Biochemist: The target is the T6SS immunity protein Tdi1 C-terminal domain-containing protein from Pseudomonadota: MTTLTWSDIFIDASLLDTSGLLANWPKTMTGKMRALGCSAFGDLYFERQNGHIERLDLLEGGTHIIASDIEEFQIMMNSPEWQETNLLTEGMCLLKEKGVERGANQFYGFAPHPAFVGRIDWANAIALDANVWHSICAQILDGNE

The starting antibody Fv, with heavy (HC) and light (LC) chains each numbered sequentially, is: VH: DVQLQESGPSLVKPSQTLSLTCSVTGDFLVPPRLSWIRKFPGNRLEYMGYVGVLGTTYYNPSLKSRISITRDTSKNQYYLDLNSVTTEDTATYYCANRDLDYWGQGTLVTVSA VL: DIVLTQSPATLSVTPGNSVSLSCRASQSIGDTIHWYQQKSHESPRLLIKYADELQSGIPSRFSGSGSGTDFTLSINSVETEDFGMYFCQQEFKYKVTFGGGTKLEIK

Computed backbone of the complex, before any changes:
């Protein structure tokens, strides 16, 4: 089993231009929020004023409330089952085994986007500039809700 | 714009499977994430579940043992199957997008012997 | 599960008067409440998202307010086309629930 570190699977918001990423999603991303970080695939995790933790989904579109507060979120993030469901850790292992790497300001994306295929096809995974990947996803999904 | 239209039988006998189709037409890059909702006599709404762009499903726990939501992306059709129906399943059935901001017109299904 | 309780169940009003419809959540949901109108023989129509965000194409006589557990849909100067059912709706961890509805009818 390929070993993953936390920095392999979750990118802290301080390492990203989150304002720039959010600007791609004018219909989906409204209201005040504080970015927490992204998965290696660009899904954005953020905190609302009421303390709810939400996720912006780059493959399906839309946002979802995933935790009642930051404390619950921190507990969930330590679960391997949650990590697989939300951070795609088995896919990450596959990409490392195939030598598909990403840089500091990149996400793993897919060409074509999985929405056009109807599934994730790991053979199509590539590293993309973070804003480019968000822009592609938003052009497909923002407003498709 | 995207339009949704439900179709299927209006009468189903108890213990049978209720099967409905939602047809999606209009201008879209990808088919929407699609939900099924029903309205009982007396105006109570119940969210039944959805299927996502990647085929992932969510089902209301109260229905989980009986419900199946599937899709055929080549036909832009989504399907609801509800097994082992009773008269309590009599309702108007709607399809809608995941965020519930556009809905089909609804189809009344009566479950009666 | 989060329960949404709407009140009153029925509200009779003369056109031209203003009304307020209540939705209470069984626990705090911030501003994550949405409001729908459903007229006879029609599908639900989204009016308000996130407690107070009026949707495109919805008349400005509709407004929403509230946060936490108490939410209000207000209609200034009710028109004859406004009669019908009104529902509030929320989602938490993919679990969508609706309120029981308020019927707005002519007095």
């Amino acid at each position: 089993m390929t070993t993953l570190t936390w920095s392999d699977i979750f990118i802290d918001a301080s390492l990203l231009d989150t304002s720039g990423l959010l600007a791609n999603w004018p219909k989906t991303m409204t209201g005040k929020m504080r970015a927490l970080g992204c998965s290696a695939f660009g899904d954005l995790y953020f905190e609302r004023q009421n303390g709810h933790i939400e996720r912006l989904d780059l493959l399906e579109g839309g946002t979802h409330i995933i935790a009642s507060d930051i404390e619950e979120f921190q507990i969930m993030m330590n679960s391997p089952e949650w990590q697989e469901t939300n951070l795609l850790t088995e896919g990450m292992c596959l990409l490392k085994e195939k030598g598909v790497e990403r840089g500091a300001n990149q996400f793993y994306g897919f060409a074509p986007h999985p929405a056009f295929v109807g599934r994730i096809d790991w053979a199509n995974a590539i590293a993309l500039d973070a804003n480019v990947w968000h822009s592609i996803c938003a052009q497909i999904l923002d407003g498709n809700e | 714009d995207v339009q949704l239209q439900e179709s299927g039988p209006s009468l189903v006998k108890p213990s049978q499977t209720l099967s409905l189709t939602c047809s999606v037409t209009g201008d879209f890059l990808v088919p929407p994430r699609l939900s099924w909702i029903r309205k009982f006599p007396g105006n109570r709404l119940e969210y039944m579940g959805y299927v996502g762009v990647l085929g992932t499903t969510y089902y209301n726990p109260s229905l989980k043992s009986r419900i199946s939501i599937t899709r055929d992306t080549s036909k832009n059709q989504y399907y609801l199957d509800l097994n082992s129906v009773t008269t309590e399943d009599t309702a108007t059935y709607y399809c809608a997008n995941r965020d519930l901001d556009y809905w089909g017109q609804g189809t009344l299904v009566t479950v009666s012997a | 599960d989060i329960v949404l309780t709407q009140s009153p169940a029925t509200l009779s009003v003369t056109p031209g008067n203003s009304v307020s419809l209540s939705c209470r959540a069984s626990q705090s949901i911030g501003d994550t409440i949405h409001w729908y109108q459903q007229k006879s023989h029609e599908s639900p129509r989204l009016l308000i998202k996130y407690a107070d965000e009026l949707q495109s194409g919805i008349p400005s006589r509709f407004s929403g307010s509230g946060s936490g557990t108490d939410f209000t849909l207000s209609i200034n100067s009710v028109e004859t086309e406004d009669f019908g059912m009104y529902f509030c709706q929320q989602e938490f961890k993919y679990k969508v629930t609706f309120g029981g509805g308020t019927k707005l009818e002519i007095k």

Structural biologist: All structures and binding effects here are model predictions, and experiments might show otherwise.

Biochemist: The first step pairs HC R33Q with LC Y94F. R33 contacts target E60 and hydrogen-bonds to the G61 and E145 backbones; Y94 bonds to target R55 and rests against H64. What happens?

Structural biologist: Predicted binding is about the same, so the starting design remains the current lead. Q33 bonds to the target's E60 and G61 backbones, while F94, lacking the hydroxyl, loses R55. New bonds elsewhere may offset that.

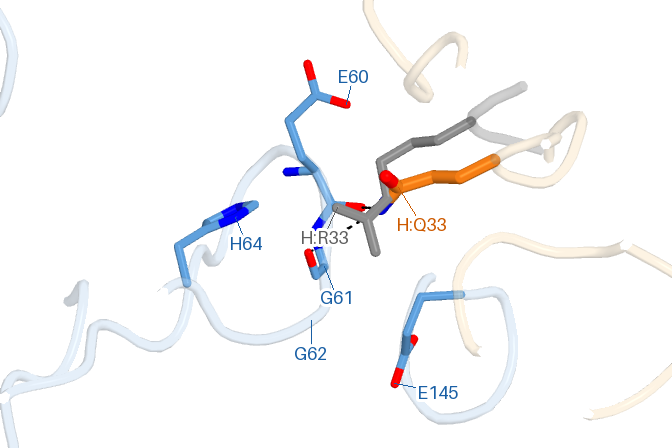
HC R33Q near target E60, G61 and E145, with the old side chain gray, the new one orange and target residues blue. These views use one predicted model apiece and draw its polar contacts as dashes; the discussion ignores those that don't recur across predictions.

Biochemist: Next come HC V53L and LC Y50S. V53 touches target A115 and bonds through its backbone to E60; Y50 only grazes target T63.

Structural biologist: The pair outperforms in silico and becomes the current lead. L53 keeps those contacts and also packs against E60, while S50 makes no lasting contact. Leucine's longer reach may help, but neither change is tested alone.

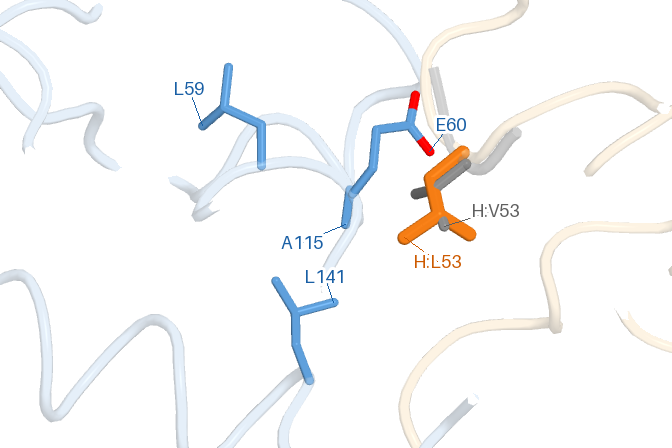
HC V53L beside target L59, E60, A115 and L141.

Biochemist: What about HC L54G with LC Y94W? L54 nestles among target L59, E60, P114, R119 and I120, with a backbone bond to E60. Y94 now touches target H64 and I66.

Structural biologist: Predicted binding is far weaker. G54 makes backbone bonds but has no side chain to pack, and W94 retains only H64. Emptying that largely hydrophobic site is a plausible cost, though tryptophan may contribute.

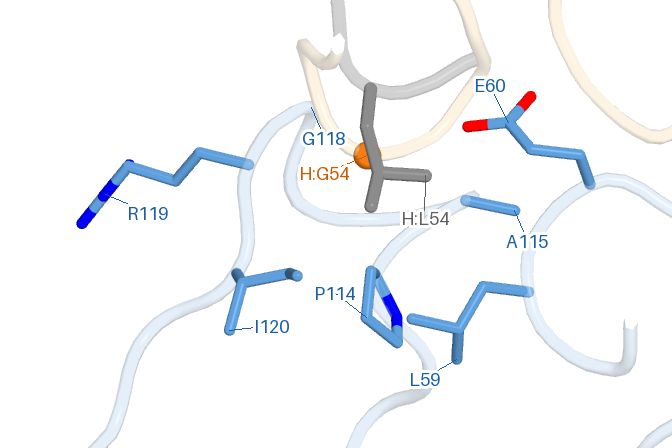
HC L54G among target L59, E60, P114, R119 and I120.

Biochemist: And HC P32Y with HC D99H? P32 has no stable contact, and D99 lies against target E145, which is also negative.

Structural biologist: The calculation disfavors them. Y32 finds no partner and H99 hardly reaches E145. Nearby, HC R33 switches bonding partners and HC L29 loses target I140, so disturbed loops may outweigh any relief from repulsion.

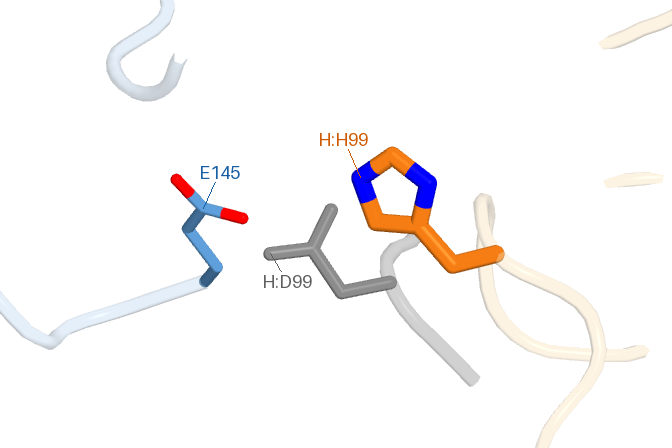
HC D99H beside target E145.

Biochemist: Now HC L54F, in that same cluster around target P114 and I120, with HC Y102S, where tyrosine has no regular partner.

Structural biologist: This underperforms badly in silico. F54 touches the same residues but loses the backbone bond to E60, and S102 stays unengaged. The ring may be too bulky, although I cannot separate the changes.

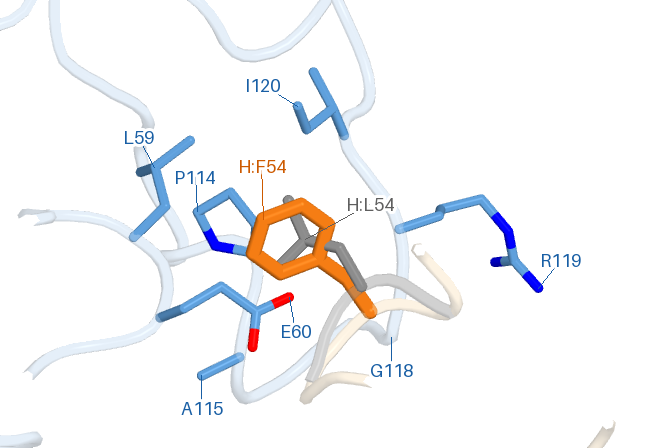
HC L54F among target L59, E60, P114, R119 and I120.

Biochemist: How does HC Y102F fare alone, replacing that same unengaged tyrosine?

Structural biologist: Predicted binding is essentially unchanged, and the current lead stays. F102 makes no lasting contact either, so the hydroxyl seems dispensable.

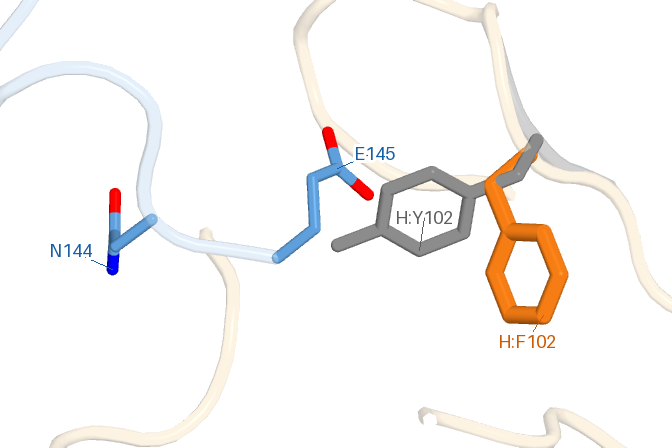
HC Y102F near target N144 and E145.

Biochemist: LC F92 lies against target H52, I65 and S68. What does F92W do?

Structural biologist: The calculation rates it about level, so F92 stays. Tryptophan covers the same residues, suggesting that this surface accepts either ring without rewarding extra size.

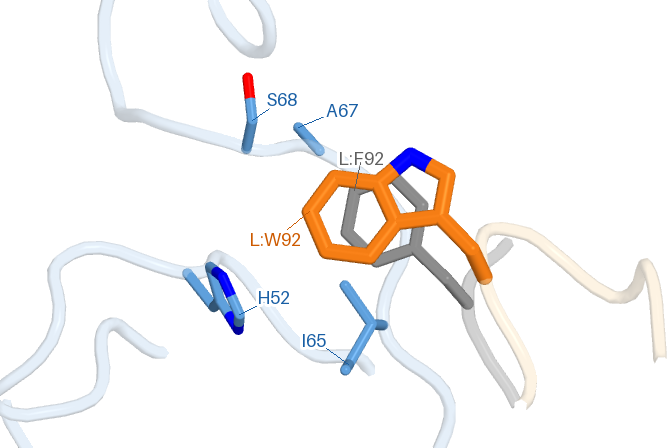
LC F92W against target H52, I65 and S68.

Biochemist: Then HC G52R, where glycine just brushes target E60?

Structural biologist: It is strongly disfavored by the calculation. R52 forms salt bridges with target D57 and E60, but also approaches the positive R55. Repulsion, crowding or the loss of glycine's backbone freedom could outweigh those bridges.

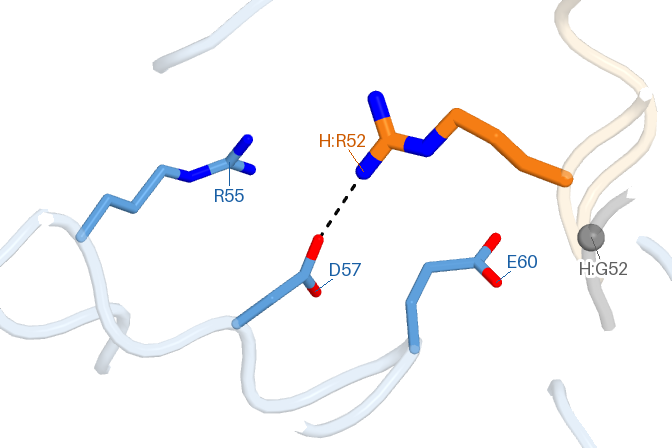
HC G52R near target R55, D57 and E60.

Biochemist: Another step combines HC R33N and HC L54Q. R33 currently contacts target E60, G61 and H64, and L54 fills its site beside P114 and I120.

Structural biologist: Predicted binding is much weaker, and the model cannot place the antibody reliably, so there are no contacts to interpret. Glutamine may suit the leucine site poorly, and asparagine may be too short at HC 33.

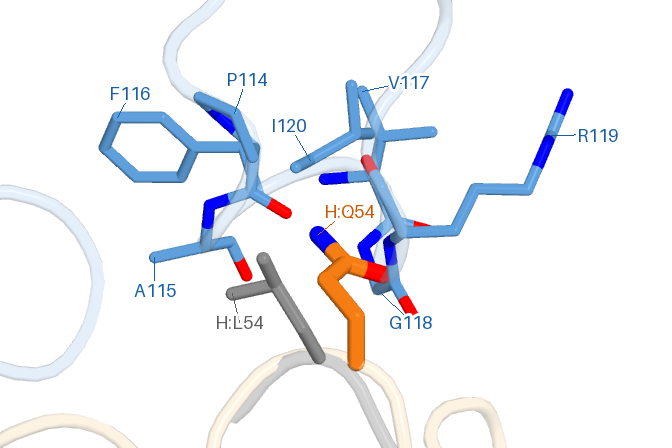
HC L54Q, laid onto the earlier design's pose, near target P114, A115, R119 and I120.

Biochemist: LC T32 rests against target I65. How does T32K do?

Structural biologist: Predicted binding is stronger, making this the current lead. K32 keeps I65 and reaches target E54 for a salt bridge, which apparently outweighs having the positive R48 nearby.

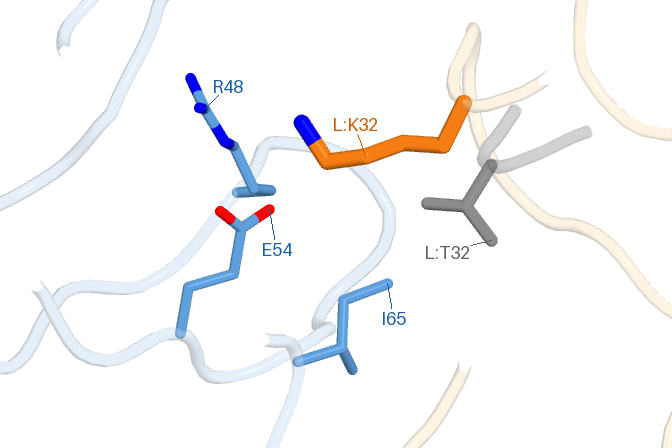
LC T32K near target R48, E54 and I65.

Biochemist: What of HC L29R with LC S28A? L29 now leans on target F116 and I140, while S28 skims target N50 and H52.

Structural biologist: They underperform in silico. R29 trades hydrophobic packing for a bond to the Q139 backbone, A28 only grazes H52, and LC E91 loses its bond to target H64. I suspect the lost packing, but neither change is isolated.

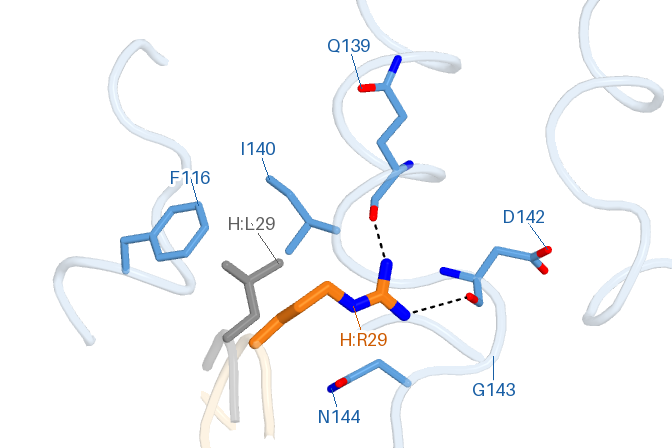
HC L29R near target F116, Q139 and I140.

Biochemist: And HC L54D alone, replacing the leucine among target L59, E60, P114, R119 and I120?

Structural biologist: Predicted binding is far weaker, with no trustworthy placement of the antibody. This change does isolate the position. Aspartate probably cannot replace leucine's hydrophobic packing, and its charge may repel E60.

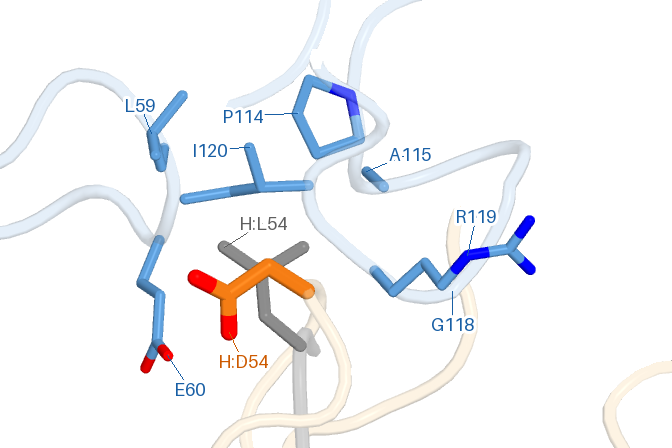
HC L54D with target L59, E60, P114, R119 and I120.

Biochemist: HC R33 now bonds to the backbones of target E60 and G61 and lies against E60 and E145. What about R33K?

Structural biologist: The calculation favors it, and it takes over as the current lead. K33 preserves both backbone bonds and adds a salt bridge to E145. Lysine's compact charged tip may fit between these partners better than arginine's broad one.

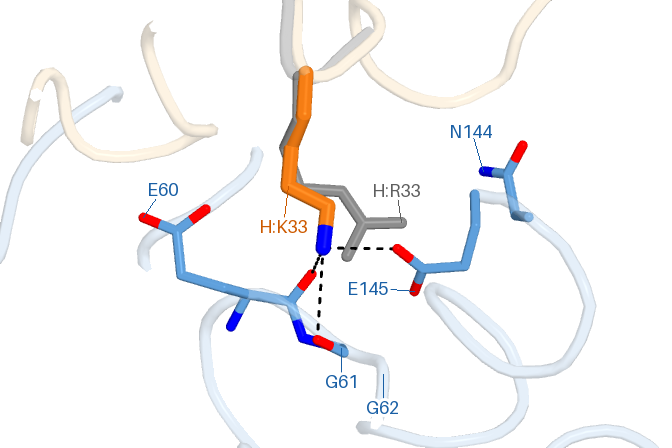
HC R33K near target E60, G61 and E145.

Biochemist: Now HC L29I with HC L54P. L29 covers target F116 and I140, and L54 still has its cluster and backbone bond to E60.

Structural biologist: They underperform by a wide margin in silico. I29 scarcely reaches F116, and P54 loses P114, R119 and the E60 bond, consistent with proline lacking a backbone NH. HC V30 also loses target I140, and HC K33 its G61 bond. Either change could be responsible.

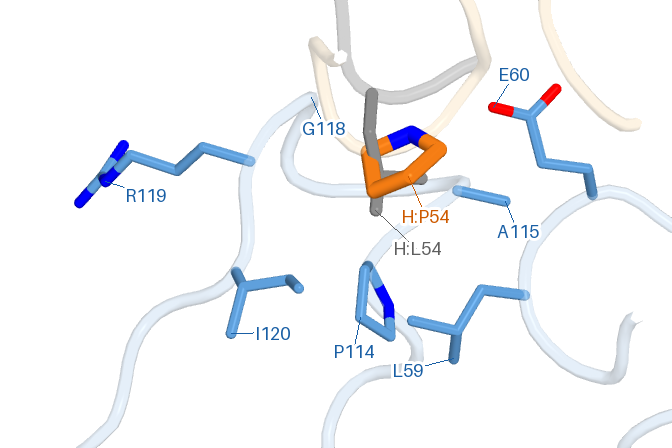
HC L54P among target L59, E60, P114, R119 and I120.

Biochemist: Which design is best overall?

Structural biologist: The one carrying HC V53L, HC R33K, LC Y50S and LC T32K. Its predicted binding is far stronger than the start's, and its interface is modelled with confidence: VH: DVQLQESGPSLVKPSQTLSLTCSVTGDFLVPPKLSWIRKFPGNRLEYMGYVGLLGTTYYNPSLKSRISITRDTSKNQYYLDLNSVTTEDTATYYCANRDLDYWGQGTLVTVSA VL: DIVLTQSPATLSVTPGNSVSLSCRASQSIGDKIHWYQQKSHESPRLLIKSADELQSGIPSRFSGSGSGTDFTLSINSVETEDFGMYFCQQEFKYKVTFGGGTKLEIK

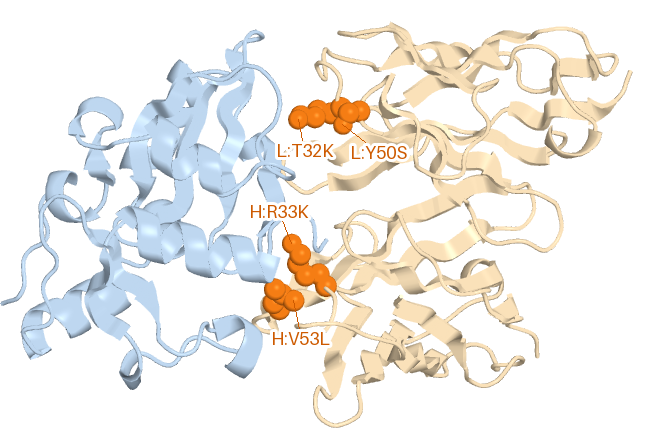
The final complex, with the target pale blue, the binder pale orange and side chains that differ from the start as orange spheres.

Biochemist: So what does this target want from a binder?

Structural biologist: The predictions favor aliphatic side chains on its hydrophobic patch: HC L29 and V30 against target F116 and I140, HC L53 by A115, and HC L54 among L59, P114 and I120, with backbone bonds from L53 and L54 to E60. They also favor lysines that reach acids, HC K33 to target E145 and LC K32 to target E54.

The modelled interface further rests on an aromatic ring at LC 92 over target H52 and I65, LC K93 pairing with target E72 and the I65 backbone, and LC Y94 by target R55 and H64.

The calculations argue against arginine at HC 52 and against replacing HC L54, since every design doing so fares far worse. More tentatively, they discourage replacing HC L29, or changing HC P32 and D99 together.